# A nanobody against the helix and loops of an HTH cro/C1-type protein

This site on an HTH cro/C1-type domain-containing protein from Alphaproteobacteria poses a mixed chemical problem. A short helix places acidic and basic side chains beside small alanines, while the flanking loops offer an aromatic ring, prolines and exposed backbone. A binder has to cover the nonpolar surface without leaving polar groups buried and unpaired. All structures and binding outcomes here are computed predictions, not measurements, and only experiments could confirm them.

Target sequence: MALFFDRQWFEEKLAERELNQRILAAAAGMSEAELALAFKDQRELSAEEVGIFADLLGVPAAEIADRAGISTPVPGQGDLTGRLLALEKKVAALEAEIARLKGR

Starting nanobody (VHH): QVQLVESGGGSVQAGGSLRLSCAASGNISSLHKAGWFRQGPGKEREGVASIRISDSYTYYTDSVKGRFTISQDNAKNTIYLQMNSLKPEDTAMYFCAGEILIDGPDYLYFHWEYWGRGTQVTVSS

Here is the predicted structure of the unmutated complex.
């Protein structure tokens, strides 16, 4: 059970990065409904989701876990090469989602 | 090795104020956060407010924003919760808690390790 999901902090971080919740959900492999539950403190983020949030928002994974009230262990010091490759995959997924939204 | 003892609870009429104190027997600088939780009759325990010890960053659940203020006094090794504009729905047992960061070689996590016994707050209409 997440104890203190700091929705305002996440909304401010998204705005600083010129992102929105829909892009965040797509990058993290979450439905918009799943992300909405997390923002209502009704769904705990997984360790993988914490890592993706961290990469996308430009903050350490520990900061995401802290702000999301995560009680589940998350990876500490990760493999930078592996994280870069995962980020590249998430960028490609976001580009595909944007293309889908512009077309039918 | 941190012991937490709450005080300051009691009965008050709606609209009133109370100040809760949480005295720590150990060094609160070893904590990542301190916080206040509450449990009303027949309800699950919920978070109310927290403060990050290193920089005094505060968080509040929506139902208490603007009415409650959490603060720390490192010289007295004490955490406070100032509760203003109290409502009957604020009636609960209030618990002080301390969170630690466990930073291992493969993972890290945050854990609310230390808990006080609680202090009752009752708000009558």
């Amino acid at each position: 059970m997440a104890l203190f999901f700091d929705r305002q902090w996440f909304e401010e971080k998204l705005a600083e990065r010129e992102l929105n919740q829909r892009i965040l959900a797509a990058a993290a492999g979450m439905s918009e409904a799943e992300l909405a539950l997390a923002f209502k403190d009704q769904r705990e983020l997984s360790a993988e989701e914490v890592g993706i949030f961290a990469d996308l928002l430009g903050v350490p994974a520990a900061e995401i876990a802290d702000r999301a009230g995560i009680s589940t262990p998350v990876p500490g010091q990760g493999d930078l090469t592996g994280r870069l490759l995962a980020l590249e995959k998430k960028v490609a997924a976001l580009e595909a989602e944007i293309a889908r939204l512009k077309g039918r | 090795q941190v012991q937490l003892v709450e005080s300051g609870g009691g009965s008050v009429q709606a609209g009133g104020s109370l100040r809760l104190s949480c005295a720590a027997s150990g060094n609160i600088s070893s904590l990542h956060k301190a916080g206040w939780f509450r449990q009303g009759p027949g309800k699950e325990r919920e978070g109310v407010a927290s403060i990050r010890i290193s920089d005094s960053y505060t968080y509040y659940t929506d139902s208490v924003k603007g009415r409650f203020t959490i603060s720390q006094d490192n010289a007295k090794n004490t955490i406070y919760l100032q509760m203003n504009s109290l409502k009957p729905e604020d009636t609960a047992m209030y618990f002080c808690a301390g969170e630690i960061l466990i930073d291992g070689p493969d993972y890290l996590y945050f854990h609310w390790e230390y808990w006080g016994r609680g202090t009752q707050v009752t708000v009558s209409s």

Numbering is sequential along each chain, with no antibody scheme applied. Mutations are always in the binder, and each mutant is built from and compared with the working design, the best so far.

## CDR2 and CDR3 around the target helix

The first mutant combines Y57F and Y109L. In CDR2, Y57 hydrogen-bonds to target D6 and R67, and in CDR3, Y109 rests against target P73. The mutant is far less likely to bind, by the model, and has no reliable placement. Losing the Y57 hydroxyl could matter, but the mutations are not separated.

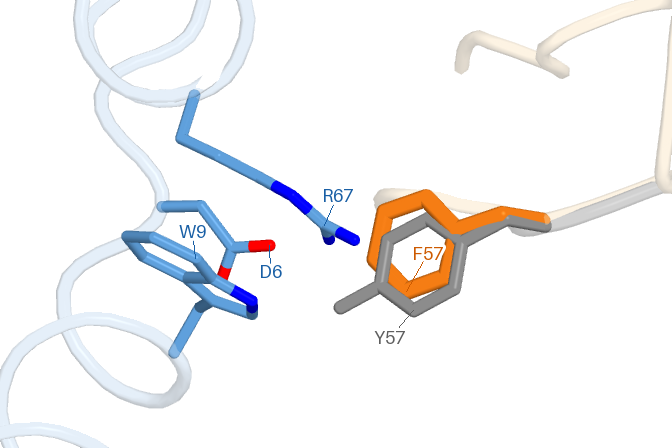
Y57F overlaid near target D6, W9 and R67, with the old side chain gray, the new one orange and target residues blue. Dashes in these pictures mark polar contacts in a single prediction; the discussion ignores those that don't recur across predictions.

E99K and L108F both alter CDR3. E99 lies close to the like-charged target D66, while L108 touches target A62, V74 and G76 and makes a backbone hydrogen bond with V74. The pair outperforms in silico and becomes the working design. K99 forms a salt bridge with D66, and F108 keeps the backbone bond while extending to target A61, A65, Q77 and G78. Relieved repulsion and broader nonpolar coverage are both plausible contributors.

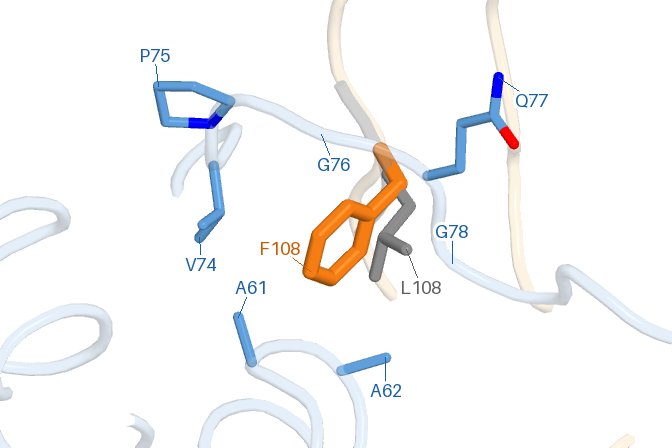
L108F among target A61, A62 and V74 through G78.

Y107F and F110L come next. Y107 lies along target P73, V74 and P75, and F110 covers target A62, A65 and D66. This mutant underperforms by a wide margin in silico. The binder shifts, F107 only grazes the loop, L110 loses A62, and contacts with target G78 disappear. The hydroxyl, the larger ring or both may help seat CDR3.

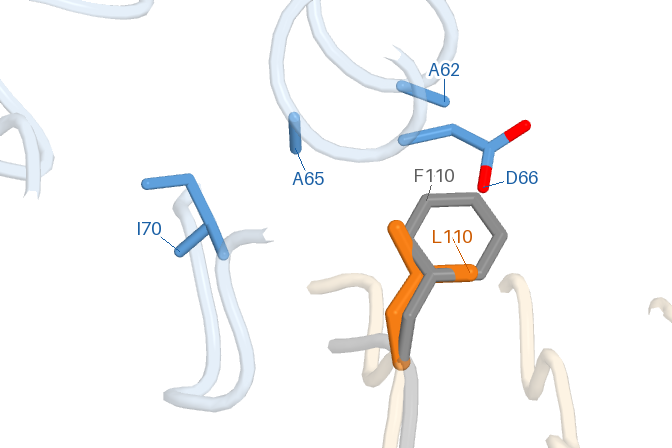
F110L beside target A62, A65, D66 and I70.

K99M and F108E replace the lysine paired with target D66 and the ring spanning the target's helix and following loop. By the model, binding becomes much less likely, and no dependable complex emerges. A salt-bridge partner is removed and a carboxylate faces largely nonpolar surface, either of which could be costly.

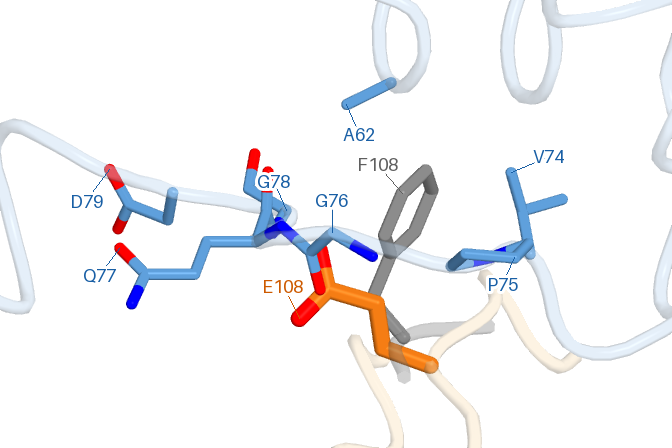
F108E overlaid near target A62 and V74 through D79.

## The N-terminal segment and the proline-containing loop

Y59L changes a CDR2 tyrosine that contacts target F4, F5 and D6 and hydrogen-bonds to the F5 backbone. The mutant is more likely to bind, by the model, and is carried forward. L59 retains F4 and D6, and neighboring Y57 now leans against D6, but the F5 bond and the K99 salt bridge are lost. Leucine may fit this spot more comfortably, although the contacts alone do not explain the gain.

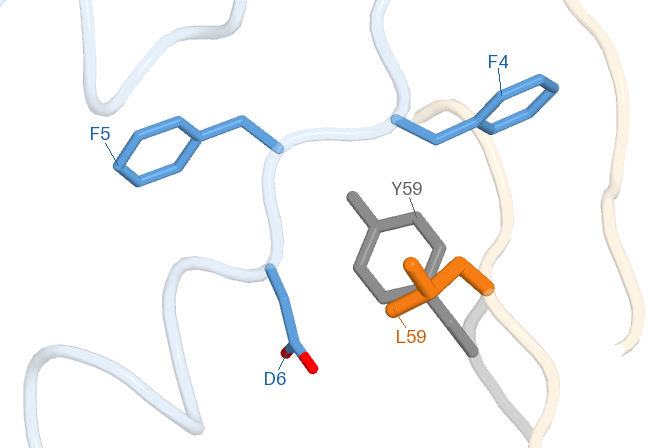
Y59L against target F4, F5 and D6.

Y109S shrinks the side chain resting on target P73. Performance in silico is essentially unchanged, so Y109 stays. Serine still touches P73, suggesting that this contact does not require a ring.

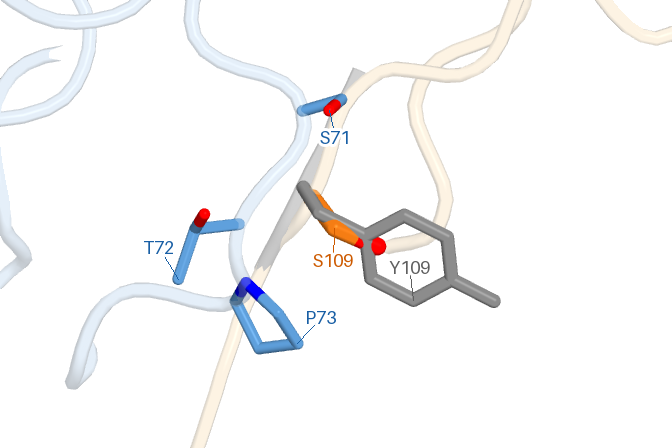
Y109S beside target S71, T72 and P73.

L59Y restores tyrosine in place of the leucine on target F4 and D6, while H111P changes a CDR3 residue with no persistent target contact. The combination underperforms severely in silico and yields no trustworthy pose. It undoes a favorable mutation, and proline may also distort the backbone between the binder's contact residues F110 and W112.

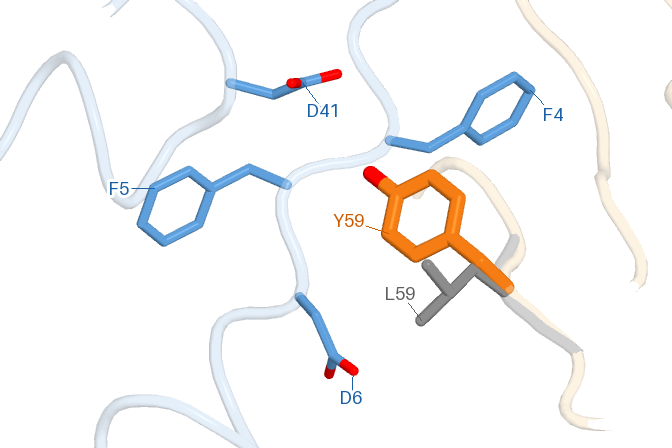
L59Y overlaid near target F4, F5, D6 and D41.

L101Y and Y109Q alter a CDR3 leucine without a stable target contact and the tyrosine on target P73. The model rates this mutant more likely to bind, and it becomes the working design. Q109 keeps P73 and adds a hydrogen bond to the backbone of target S71. Y101 just brushes target A62, and Y107 gives up target V74 and P75. An amide suits exposed loop backbone, though the gain cannot be assigned to either mutation alone.

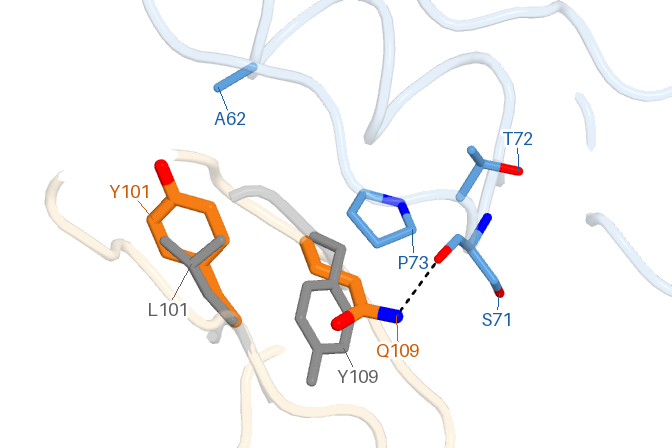
Y109Q and L101Y with target A62, S71, T72 and P73.

## The target's aspartates and their neighbors

K33R exchanges the CDR1 lysine that forms a salt bridge with target D66. The mutant is about as likely to bind, by the model, and K33 is retained. Arginine makes the same bridge, so the positive charge probably matters more than the group carrying it.

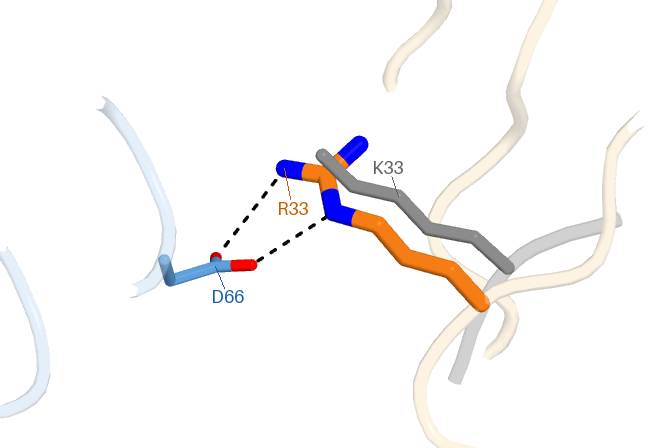
K33R next to target D66.

Y57I and L59K change the tyrosine hydrogen-bonded to target D6 and the leucine against target F4 and D6. In silico, the mutant falls far short of the working design. K59 keeps both contacts and gains a salt bridge with D6, but I57 loses D6 and only skims target R67. The new ion pair apparently cannot offset the missing tyrosine, the cost of a charge beside F4, or both.

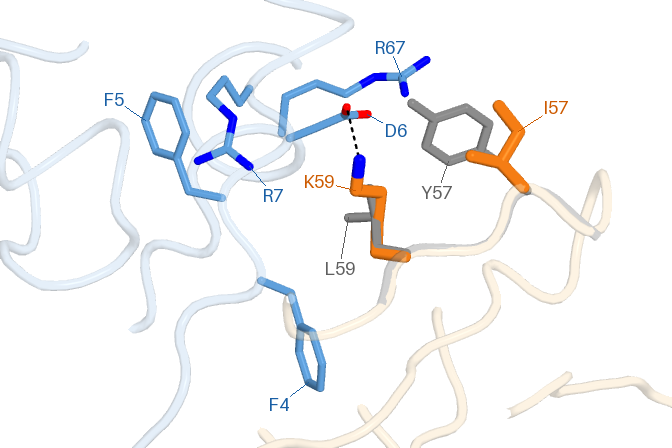
L59K and Y57I near target F4 through R7 and R67.

H32E and Y107R replace a CDR1 histidine hydrogen-bonded to target D66 and the tyrosine on target P73. Binding is far less likely, by the model, which cannot place the binder with confidence. Glutamate would be expected to repel D66, and arginine may cover proline less well than a ring does.

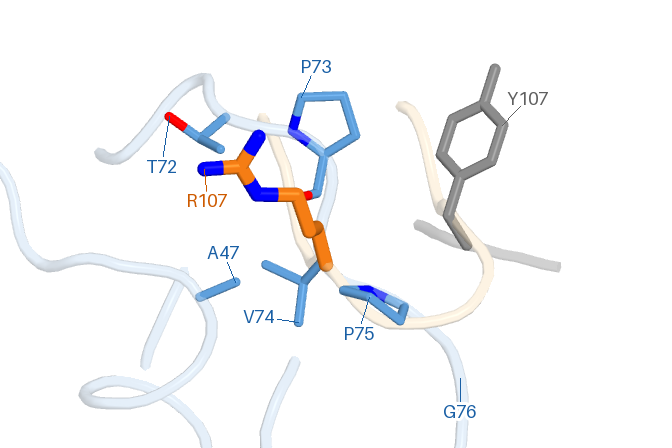
Y107R overlaid near target A47 and T72 through G76.

L59F puts an aromatic ring where leucine meets target F4 and D6. It underperforms in silico. F59 adds contact with target F5, but Y57 moves toward target R67, and the salt bridge to target D66 passes from binder R52 to K99. The ring seems to rearrange its neighbors, so extra contact need not mean a better fit.

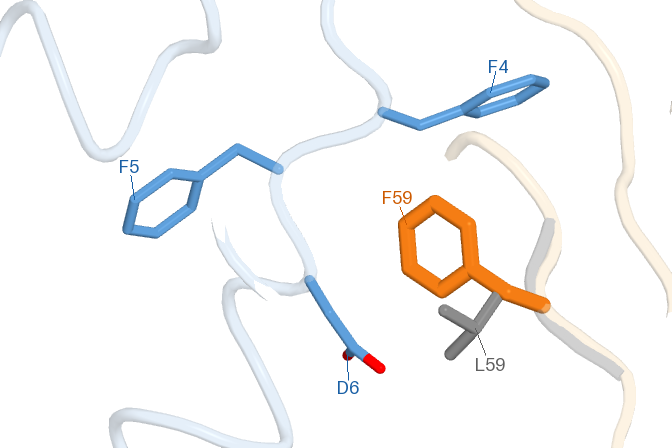
L59F against target F4, F5 and D6.

## The alanine patch and the CDR2 edge

L59Y is paired with F108E, changing the leucine on target F4 and D6 and the ring covering target A61, A62, A65 and V74. The result is much less likely to bind, by the model, with no credible pose. Both mutants containing E108 behave this way, consistent with a penalty for burying charge, although each carries a second mutation.

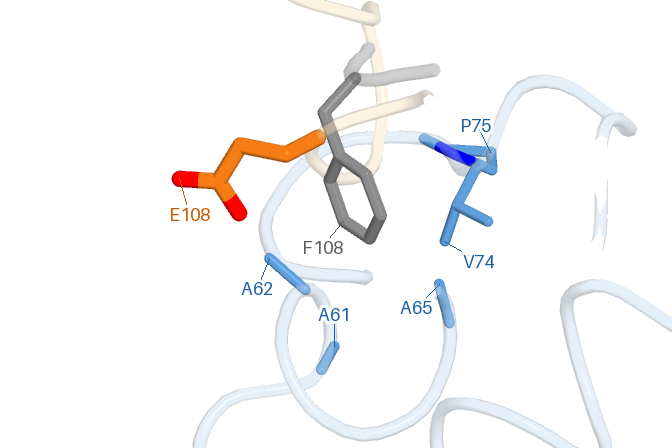
F108E overlaid near target A61, A62, A65, V74 and P75.

Y57K and F108Q remove the tyrosine bonded to target D6 and the ring on the target's alanines. This pair underperforms heavily in silico. K57 sits near the like-charged target R67. Q108 preserves the backbone bond to target V74 and touches A62 and G76, but leaves A61 and A65. Repulsion and poorer nonpolar coverage may both contribute.

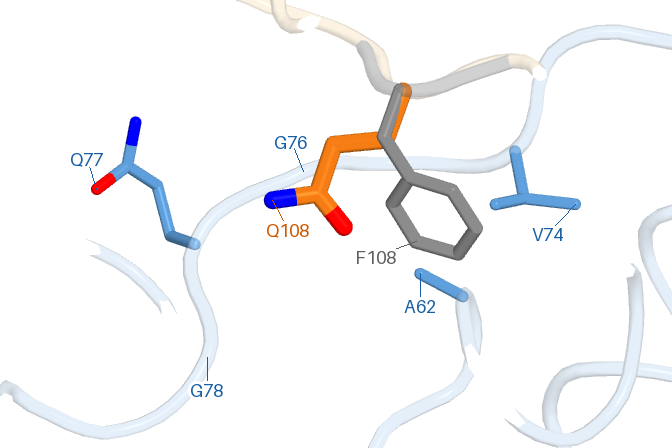
F108Q near target A62, V74, G76, Q77 and G78.

F108H and F110Y make both rings over the target helix more polar. F108 covers the alanines and V74 of the target, and F110 contacts its A65 and D66. The model finds the mutant less likely to bind. Y110 keeps its contacts and adds a hydrogen bond to the target A62 backbone, while H108 loses A61 and A65. The added bond may not repay the reduced coverage.

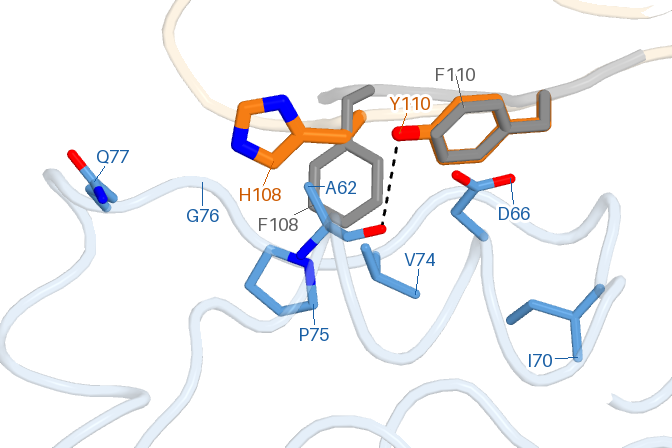
F108H and F110Y with target A62, D66, I70 and V74 through Q77.

L59Y now appears alone, again replacing the leucine on target F4 and D6. It underperforms the working design in silico. Tyrosine regains its bond to the target F5 backbone, and K99 replaces R52 as a partner of target D66, as it does with F59. Both rings thus rank below leucine, which points to shape as more important here than the hydrogen bond.

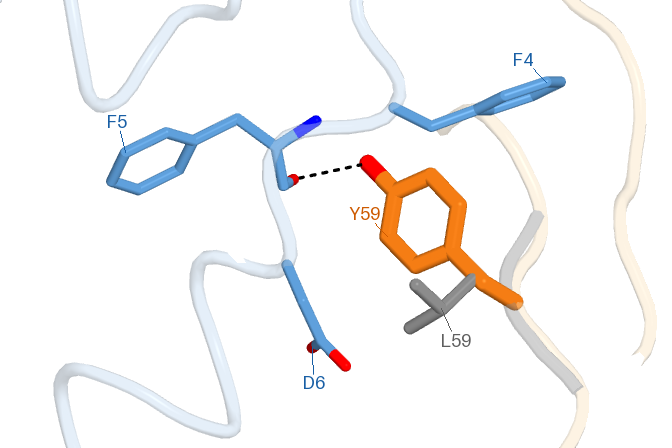
L59Y beside target F4, F5 and D6.

R52A removes a CDR2 arginine that pairs with target D66 near the like-charged R67, and F108W enlarges the ring on the target's alanines. By the model, the mutant is less likely to bind. A52 makes no lasting contact, whereas W108 keeps the phenylalanine's contacts and reaches target G78. K99 picks up D66. The lost arginine or the bulkier ring could account for the decline.

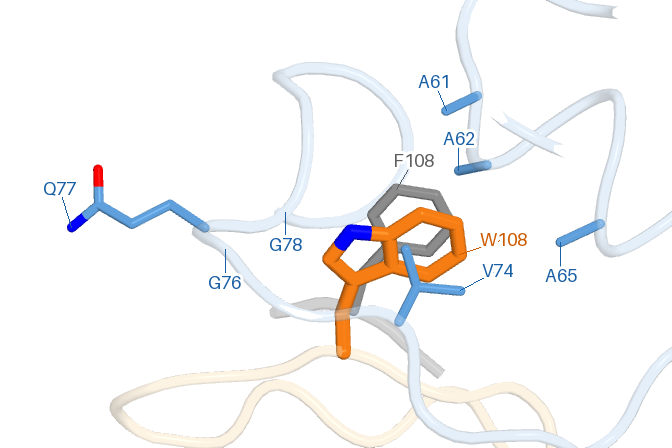
F108W among target A61, A62, A65, V74 and G76 through G78.

R52D reverses the charge paired with target D66, and L59I reshapes the side chain on target F4 and D6. In silico, the pair underperforms. I59 keeps the leucine's contacts, while D52 finds a salt bridge with target K89 but remains close to D66. Repulsion is a reasonable explanation, though a cost from isoleucine's branching is not excluded.

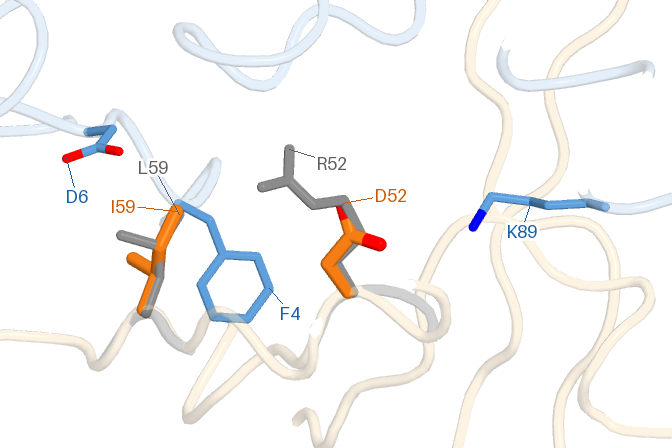
L59I and R52D with target F4, D6 and K89.

Y107L and F108Y change the tyrosine on target P73 and the phenylalanine on the target's alanines and V74. The mutant is far less likely to bind, by the model, and its position is unresolved. Leucine removes a flat face from the proline, and the new hydroxyl at 108 may lack a partner, but neither effect is isolated.

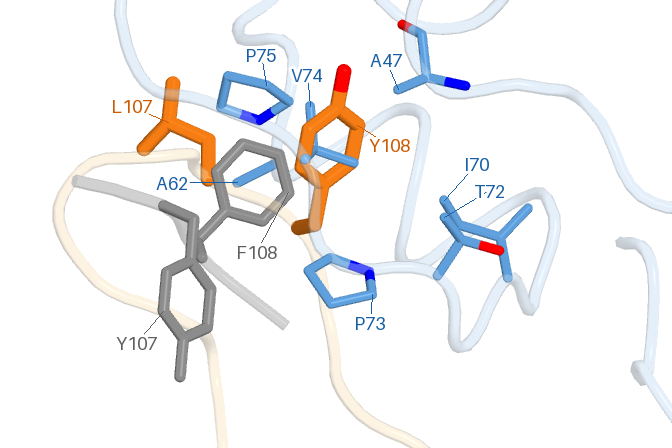
F108Y and Y107L overlaid near target A47, A62, I70 and T72 through P75.

## The resulting interface

The best design carries Y59L, E99K, L101Y, L108F and Y109Q. It is far more likely to bind than the starting nanobody, by the model, and its interface is predicted with confidence.

Final nanobody: QVQLVESGGGSVQAGGSLRLSCAASGNISSLHKAGWFRQGPGKEREGVASIRISDSYTLYTDSVKGRFTISQDNAKNTIYLQMNSLKPEDTAMYFCAGKIYIDGPDYFQFHWEYWGRGTQVTVSS

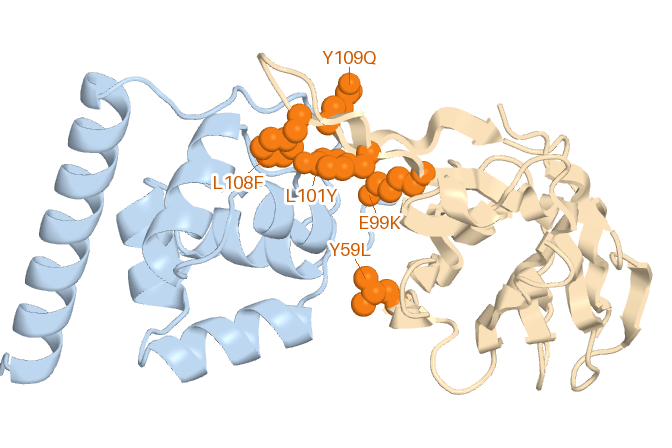
The whole final complex, with the target pale blue, the binder pale orange and side chains that differ from the start as orange spheres.

The predictions favor hydrogen-bond donors and positive charge around target D66, supplied by binder H32, K33 and R52, with arginine equally acceptable at 33. K99 is retained, although its salt bridge is absent from the final complex. On the target's alanine patch, they favor nonpolar rings at binder positions 108 and 110. Along the following loop, Y107 and Q109 meet target P73, while binder Q109, F108 and D106 hydrogen-bond to the backbone of target S71, V74 and G76, respectively.

At the target's N-terminal segment, the preferred arrangement is a tyrosine at 57 bonded to D6 and a leucine at 59, which joins binder F37, S50 and W112 around target F4.

The predictions argue against acidic residues near target D66, polar or charged groups at binder position 108, aromatic rings at 59, proline at 111, and replacement of Y57 or Y107. Apart from the preference at 59, these cautions rest on paired mutations and are less certain for any single position.